The starting design is a 123-residue nanobody set against a YqgE/AlgH family protein from Actinomycetota, with all three CDRs on a patch of strands and loops.

Target: MAGRLLVATPILGDPNFFRTVILLLDHGDHGSAGVVLNRPVDERVVALIPSLEGSVDASATISFGGPVEPNGVLGVTLQSGELVPADLDEIDIGRPLRIFMGYAGWSPGQLEDELSEHAWWVIEGRPADVFGPEPEELWHRVVARQPDRRRLLANMPEDPRTN

Starting nanobody: QVQLVETGGGLVQAGGSLRLSCAASGSTFLLLKMGWFRQAPGKEREFVATISSSSGSTYYADSVKGRFTISRDNGKNMVYLQMHSLKPEDTAIYYCAARHSSIGRGPEDFPYWGQGTQVTVSS

A model of the two together, with the target as the first chain:
Amino acid sequence: MAGRLLVATPILGDPNFFRTVILLLDHGDHGSAGVVLNRPVDERVVALIPSLEGSVDASATISFGGPVEPNGVLGVTLQSGELVPADLDEIDIGRPLRIFMGYAGWSPGQLEDELSEHAWWVIEGRPADVFGPEPEELWHRVVARQPDRRRLLANMPEDPRTN
Amino acid sequence: QVQLVETGGGLVQAGGSLRLSCAASGSTFLLLKMGWFRQAPGKEREFVATISSSSGSTYYADSVKGRFTISRDNGKNMVYLQMHSLKPEDTAIYYCAARHSSIGRGPEDFPYWGQGTQVTVSS
Repeated sequence: MAGRLLVATPILGDPNFFRTVILLLDHGDHGSAGVVLNRPVDERVVALIPSLEGSVDASATISFGGPVEPNGVLGVTLQSGELVPADLDEIDIGRPLRIFMGYAGWSPGQLEDELSEHAWWVIEGRPADVFGPEPEELWHRVVARQPDRRRLLANMPEDPRTN
Repeated sequence: QVQLVETGGGLVQAGGSLRLSCAASGSTFLLLKMGWFRQAPGKEREFVATISSSSGSTYYADSVKGRFTISRDNGKNMVYLQMHSLKPEDTAIYYCAARHSSIGRGPEDFPYWGQGTQVTVSS
């Protein structure tokens, strides 16, 4: 399951995860973890985390990765064609990198229960889903590219509060 | 929440070897940078070694470089510290520590700690 997307379905009622897209980074008997891809923060990485100056593009912005460890810093990179956690003490400037504050976590069995309740669609992730532009539109882009009836949902309002 | 349990400490003669183990539970091990720290009586906790989450890259304090080896087994959620050529000044409580794949190698950079295991090196 690592490298796949969890795409929030209409059944998911938790307002913290309404229409979220999560990249799974780890999945196993001990639980699962991932990062929310479509909650960017209008804040530069180097402004928030000065120790990364010189290691990331000066214009790079941070994203909200999830509610667990909200002050913790995670990176995601592409290594040998795979979306994997980055080592932020040894950044390879030649590889794409995206920085997150916090992460999404599941206790053992929790993700499996949520899948059985149809809270998430499991979709193959692409590098462009992580490193591409306009992360706010990601849910719609992923849903719209599905080969089945789910693509029809892409034109529904994202958030009831915004109409 | 990450839970860390160290084992393998004990009494060893100078020049001897010892292997410490750290079992991690309660979180996703692959996201964690793991480290070993130590605290001698009356001293502040100091960095010993770290190993990155994804690349497996290692980093060592100058005082242990060439004598100690950190490693991880992601299939078993284990981290090890293999210690060779032990000296009396290596006597300390050794702590396993963890954080997200992230920045920094000081004690202040790690939110998760084990209870520690005593290593005593006699002359």

Numbering runs sequentially along each chain, not by an antibody scheme. Binder L31 in CDR1 rests on a hydrophobic surface formed by target L25, A33, P85 and Y103, while CDR2 sits beside target P85 and D87. Much of the remaining site is acidic: binder K33 pairs with target D87 and D89, and CDR3 reaches both E69 and D89. All structures and binding effects here come from computation rather than experiment.

Each round mutates the template, the best design so far. The first tries L31F, at the leucine on that hydrophobic surface. The variant's predicted binding parallels the template's, so leucine stays. Phenylalanine keeps the same neighbours and adds target L74, but the binder loses a hydrogen bond to D26 and the salt bridge to D87, which may offset the extra packing.

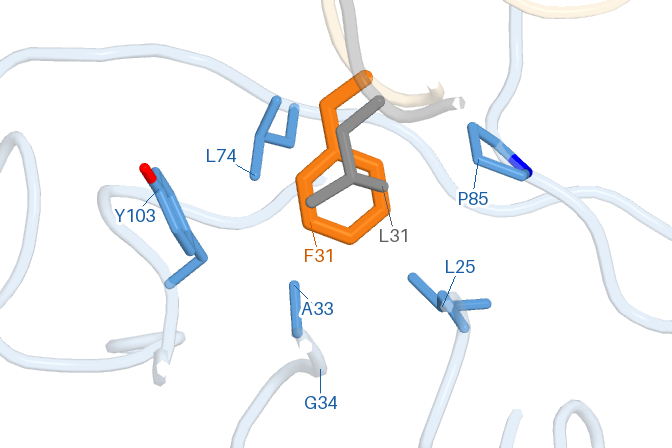
L31F near target L25, A33, L74, P85 and Y103, with the old side chain gray, the new one orange and target residues blue. These views use one predicted model apiece and draw its polar contacts as dashes; the text counts only contacts that most of the models share.

Y112H changes a CDR3 tyrosine that lies against target E69 and hydrogen-bonds to it. It appears to have no effect on modelled binding and is not kept. Histidine preserves the hydrogen bond without the packing, suggesting that tyrosine's bulk adds little.

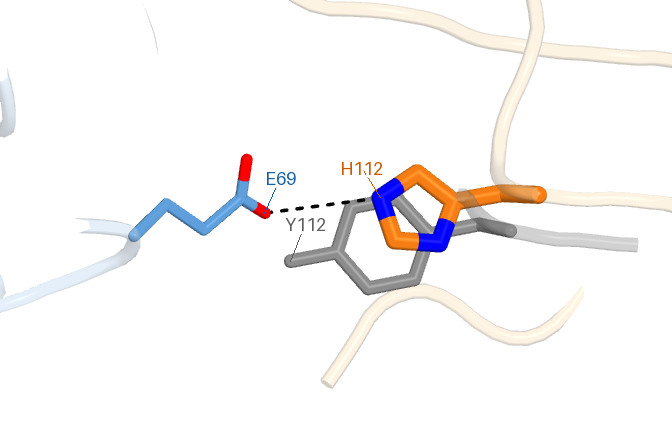
Y112H beside target E69.

H100D replaces a CDR3 histidine that hydrogen-bonds to target E69 and touches L74 and Y103. The substitution reduces predicted affinity and is dropped. No reliable pose emerges, though a carboxylate next to E69 would plausibly be repelled.

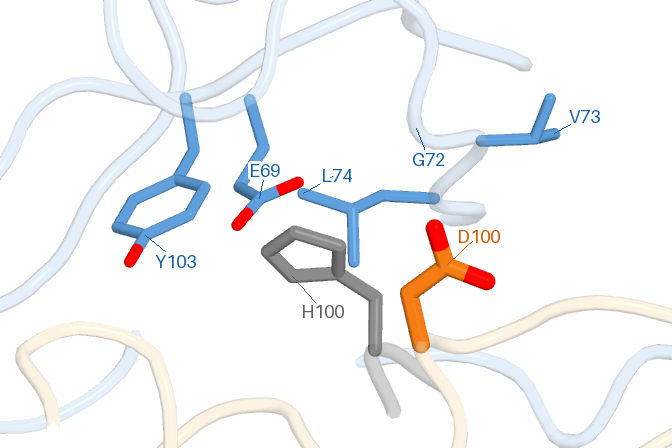
H100D with target E69, L74 and Y103.

Round four combines K33R, at the lysine bridging target D87 and D89, with I103A, at a CDR3 isoleucine touching target L52 and L88. The variant is predicted to underperform the template and is set aside. Its placement is uncertain, and either altered salt-bridge geometry or lost hydrophobic contact could be responsible.

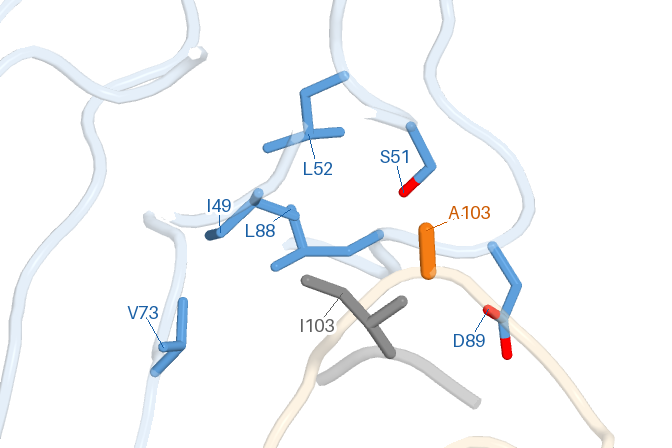
I103A with target L52, V73 and L88.

R105Y, at a CDR3 arginine lying against target D89, appears to impair computed binding, so arginine stays. There is no dependable structure to inspect, but removing a positive charge beside an acidic loop is a likely cost.

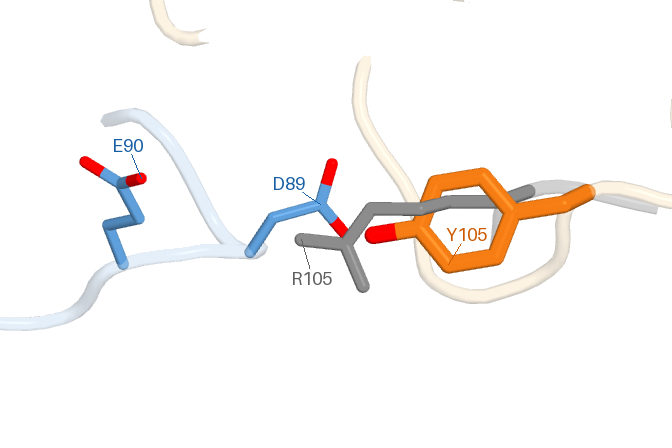
R105Y beside target D89 and E90.

Next, L31M revisits the leucine on the hydrophobic surface, together with S52F at a CDR2 serine touching target D87. The pair enhances predicted affinity and becomes the template. Methionine trades target P85 for L74, while phenylalanine spreads across P85, A86 and D87. Binder S54 loses its hydrogen bond to P85, and H100 its contact with L74. Broader coverage of the loop may outweigh those losses, but neither mutation can be credited alone.

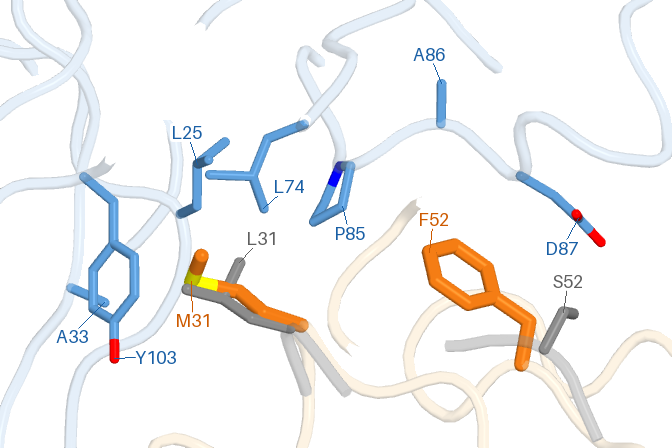
L31M and S52F among target L25, A33, L74, P85, A86, D87 and Y103.

F29Q changes a CDR1 phenylalanine that only grazes target D26. This variant outperforms the template in predicted binding and replaces it. Glutamine settles against target S32 and A33 and hydrogen-bonds to the backbone of W106, which a phenyl ring cannot do. Binder L30 takes over target L25 and A33 from M31 and also reaches Y103, while binder H100 loses its hydrogen bond to E69. The amide probably anchors CDR1 in a better-fitting position.

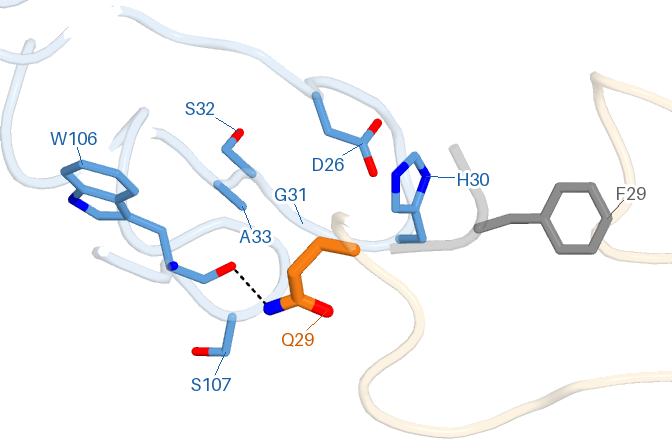
F29Q near target D26, S32, A33 and W106, with the old binder laid onto the new pose.

Round eight pairs Q29F with R105Y. The glutamine holds the backbone of target W106, and the arginine now hydrogen-bonds to the backbone of target D89 and forms a salt bridge with E90. Together the mutations appear to impair modelled binding severely, and neither is kept. All three bonds disappear, as does binder L30's hydrophobic packing. A backbone hydrogen bond from F29 to target D26 and some contacts gained by binder M31 and H100 apparently fail to compensate.

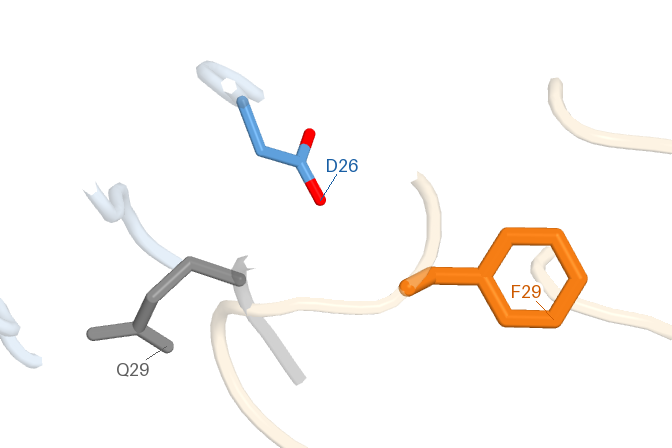
Q29F beside target D26, with the old binder laid onto the new pose.

T28I alters a CDR1 threonine that brushes target D26 and H30, and R99T alters a CDR3 arginine paired with target D89. The substitutions enhance predicted affinity, and both are carried forward. Isoleucine rests against H30, while T99 makes no lasting contact. Binder H100 and Y112 gain hydrogen bonds to target Y103 and E69 respectively, and binder I103 leaves target L52. Better CDR1 packing or a resettled CDR3 could explain the gain; either way, this salt bridge seems dispensable.

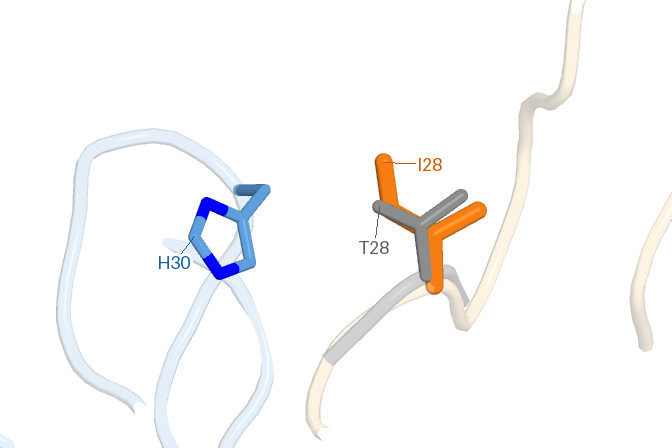
T28I beside target H30.

S102M is then tried with R105Y. Binder S102 is tightly enclosed, pairing its backbone with target V73 and L88, touching L74, and hydrogen-bonding to the backbones of G75 and A86. Binder R105 still pairs with target E90. Predicted binding falls far below the template's, and the variant is discarded. It has no trustworthy pose. Methionine probably cannot fit the serine's space or replace its hydroxyl, although R105Y was already harmful alone.

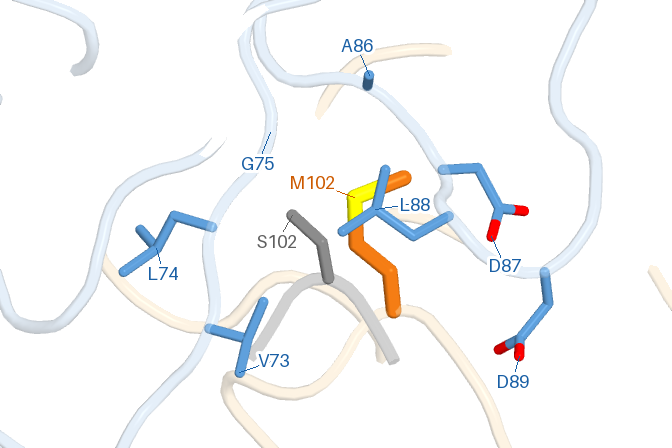
S102M among target V73, L74, G75, A86 and L88, with the variant laid onto the earlier design's pose.

S101A and I103K flank that serine. Binder S101 hydrogen-bonds to the backbone of target V73, and I103 lies against V73 and L88. The pair appears to leave computed binding about the same, and the template stands. Alanine only skims V73, lysine makes glancing contacts with I49, V73, L88 and D89, and binder L32 and S54 each lose an interaction. The contacts do not explain why this costs so little.

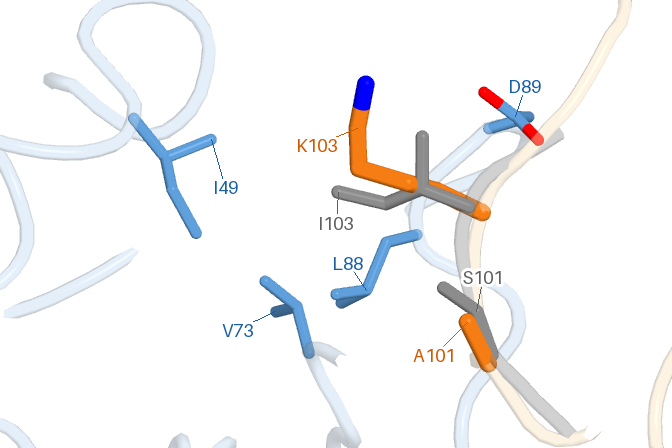
S101A and I103K with target I49, V73, L88 and D89.

Round twelve makes F52Y, at the ring covering target P85, A86 and D87, and R105H, at the arginine paired with target E90. These substitutions sharply reduce predicted affinity and are dropped. Tyrosine retains only D87, and histidine touches D89 without the E90 salt bridge. Binder Y59 gains a hydrogen bond to D87, but K33, S54 and S102 each lose a contact. The added hydroxyl may displace the ring, and a shorter, mostly neutral histidine is probably a poor substitute for arginine; the two effects cannot be separated.

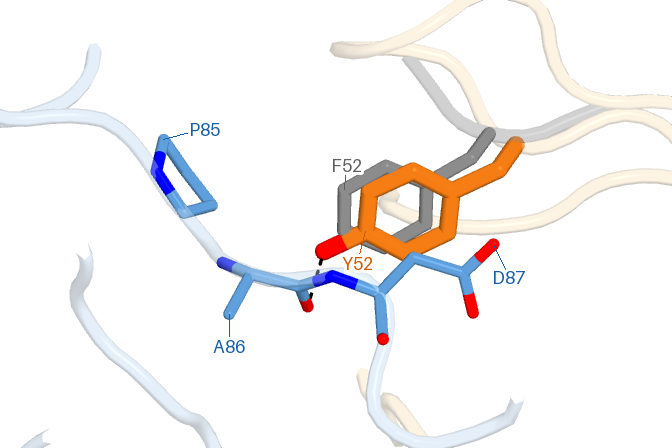
F52Y beside target P85, A86 and D87.

Q29F now comes alone, removing the glutamine that touches target S32 and A33 and bonds to W106. The variant is predicted to underperform the template by a wide margin, so glutamine stays. Phenylalanine finds plenty to touch, including target G31, S32, A33, Y103 and G105, but the W106 bond is gone, as is binder K33's bridge to D87. With the earlier gain from F29Q, this suggests that a well-placed amide matters more here than added packing.

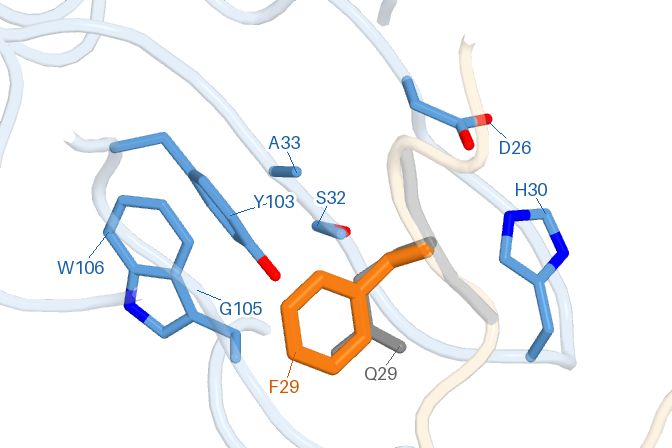
Q29F among target S32, A33, Y103, G105 and W106.

I103L reshapes the binder side chain lying against target V73 and L88. It appears to have no effect on predicted binding and is not adopted. Leucine keeps only L88, and binder K33 again loses D87. The position seems tolerant, and losing that salt bridge is unlikely by itself to explain the large drops elsewhere.

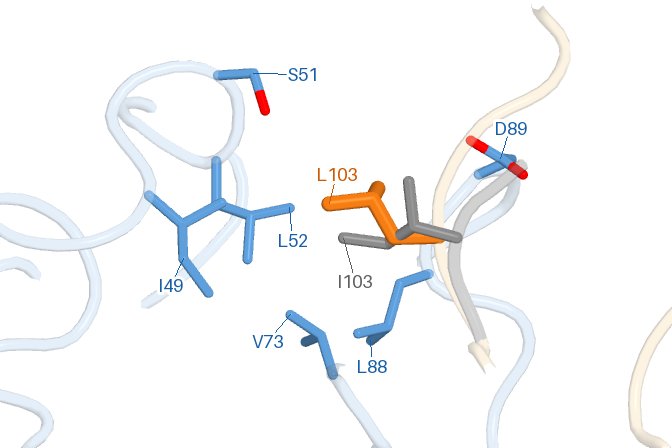
I103L with target L52, V73 and L88.

L30Y replaces a CDR1 leucine nestled among target L25, A33, L74 and Y103, its backbone bonded to D26. The substitution greatly reduces predicted affinity and is rejected. Tyrosine keeps only A33 and Y103, and binder K33 and S54 lose their bonds to target D87 and P85. The longer, rigid side chain probably cannot sit in the hollow that leucine fills.

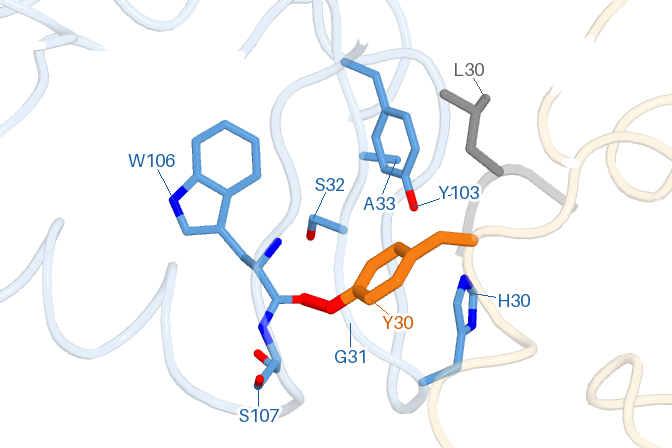
L30Y near target S32, A33, Y103 and W106.

The best design is therefore the template from round nine, carrying T28I, F29Q, L31M, S52F and R99T. It is predicted to bind far better than the start, with a confidently modelled interface.

Final nanobody: QVQLVETGGGLVQAGGSLRLSCAASGSIQLMLKMGWFRQAPGKEREFVATIFSSSGSTYYADSVKGRFTISRDNGKNMVYLQMHSLKPEDTAIYYCAATHSSIGRGPEDFPYWGQGTQVTVSS

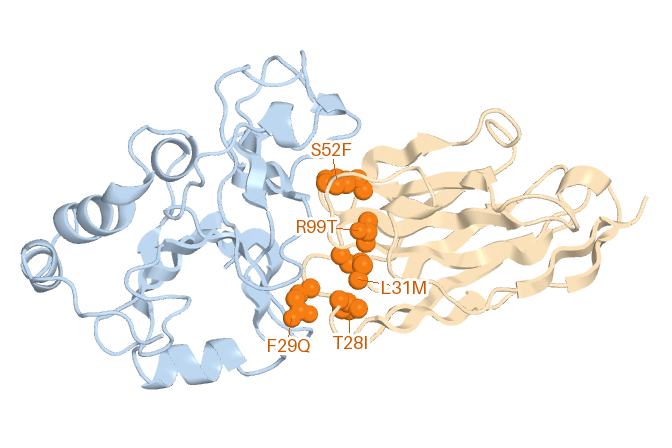
The final complex, with the target pale blue, the binder pale orange and the side chains that differ from the start as orange spheres.

The predictions favor a binder that combines hydrogen bonds to this target's backbone with closely fitted hydrophobic contacts. In CDR1, that means glutamine at 29 to reach target W106 and leucine at 30 for the surface around L25, A33, L74 and Y103. Isoleucine at binder position 28 and phenylalanine at 52 add packing, although each arrived with another mutation. In CDR3, the models favor a small, hydrogen-bonding serine at 102, histidine at 100 near target E69, and arginine at 105, which joins binder K33 in facing the acidic D87, D89 and E90. Binder positions 31, 101, 103 and 112 tolerate some variation. The predictions argue against phenylalanine at 29, tyrosine at 30, aspartate at 100 and giving up the arginine at 105, and, on the weaker evidence of paired mutations, against bulk at 102 or a hydroxyl on the ring at 52.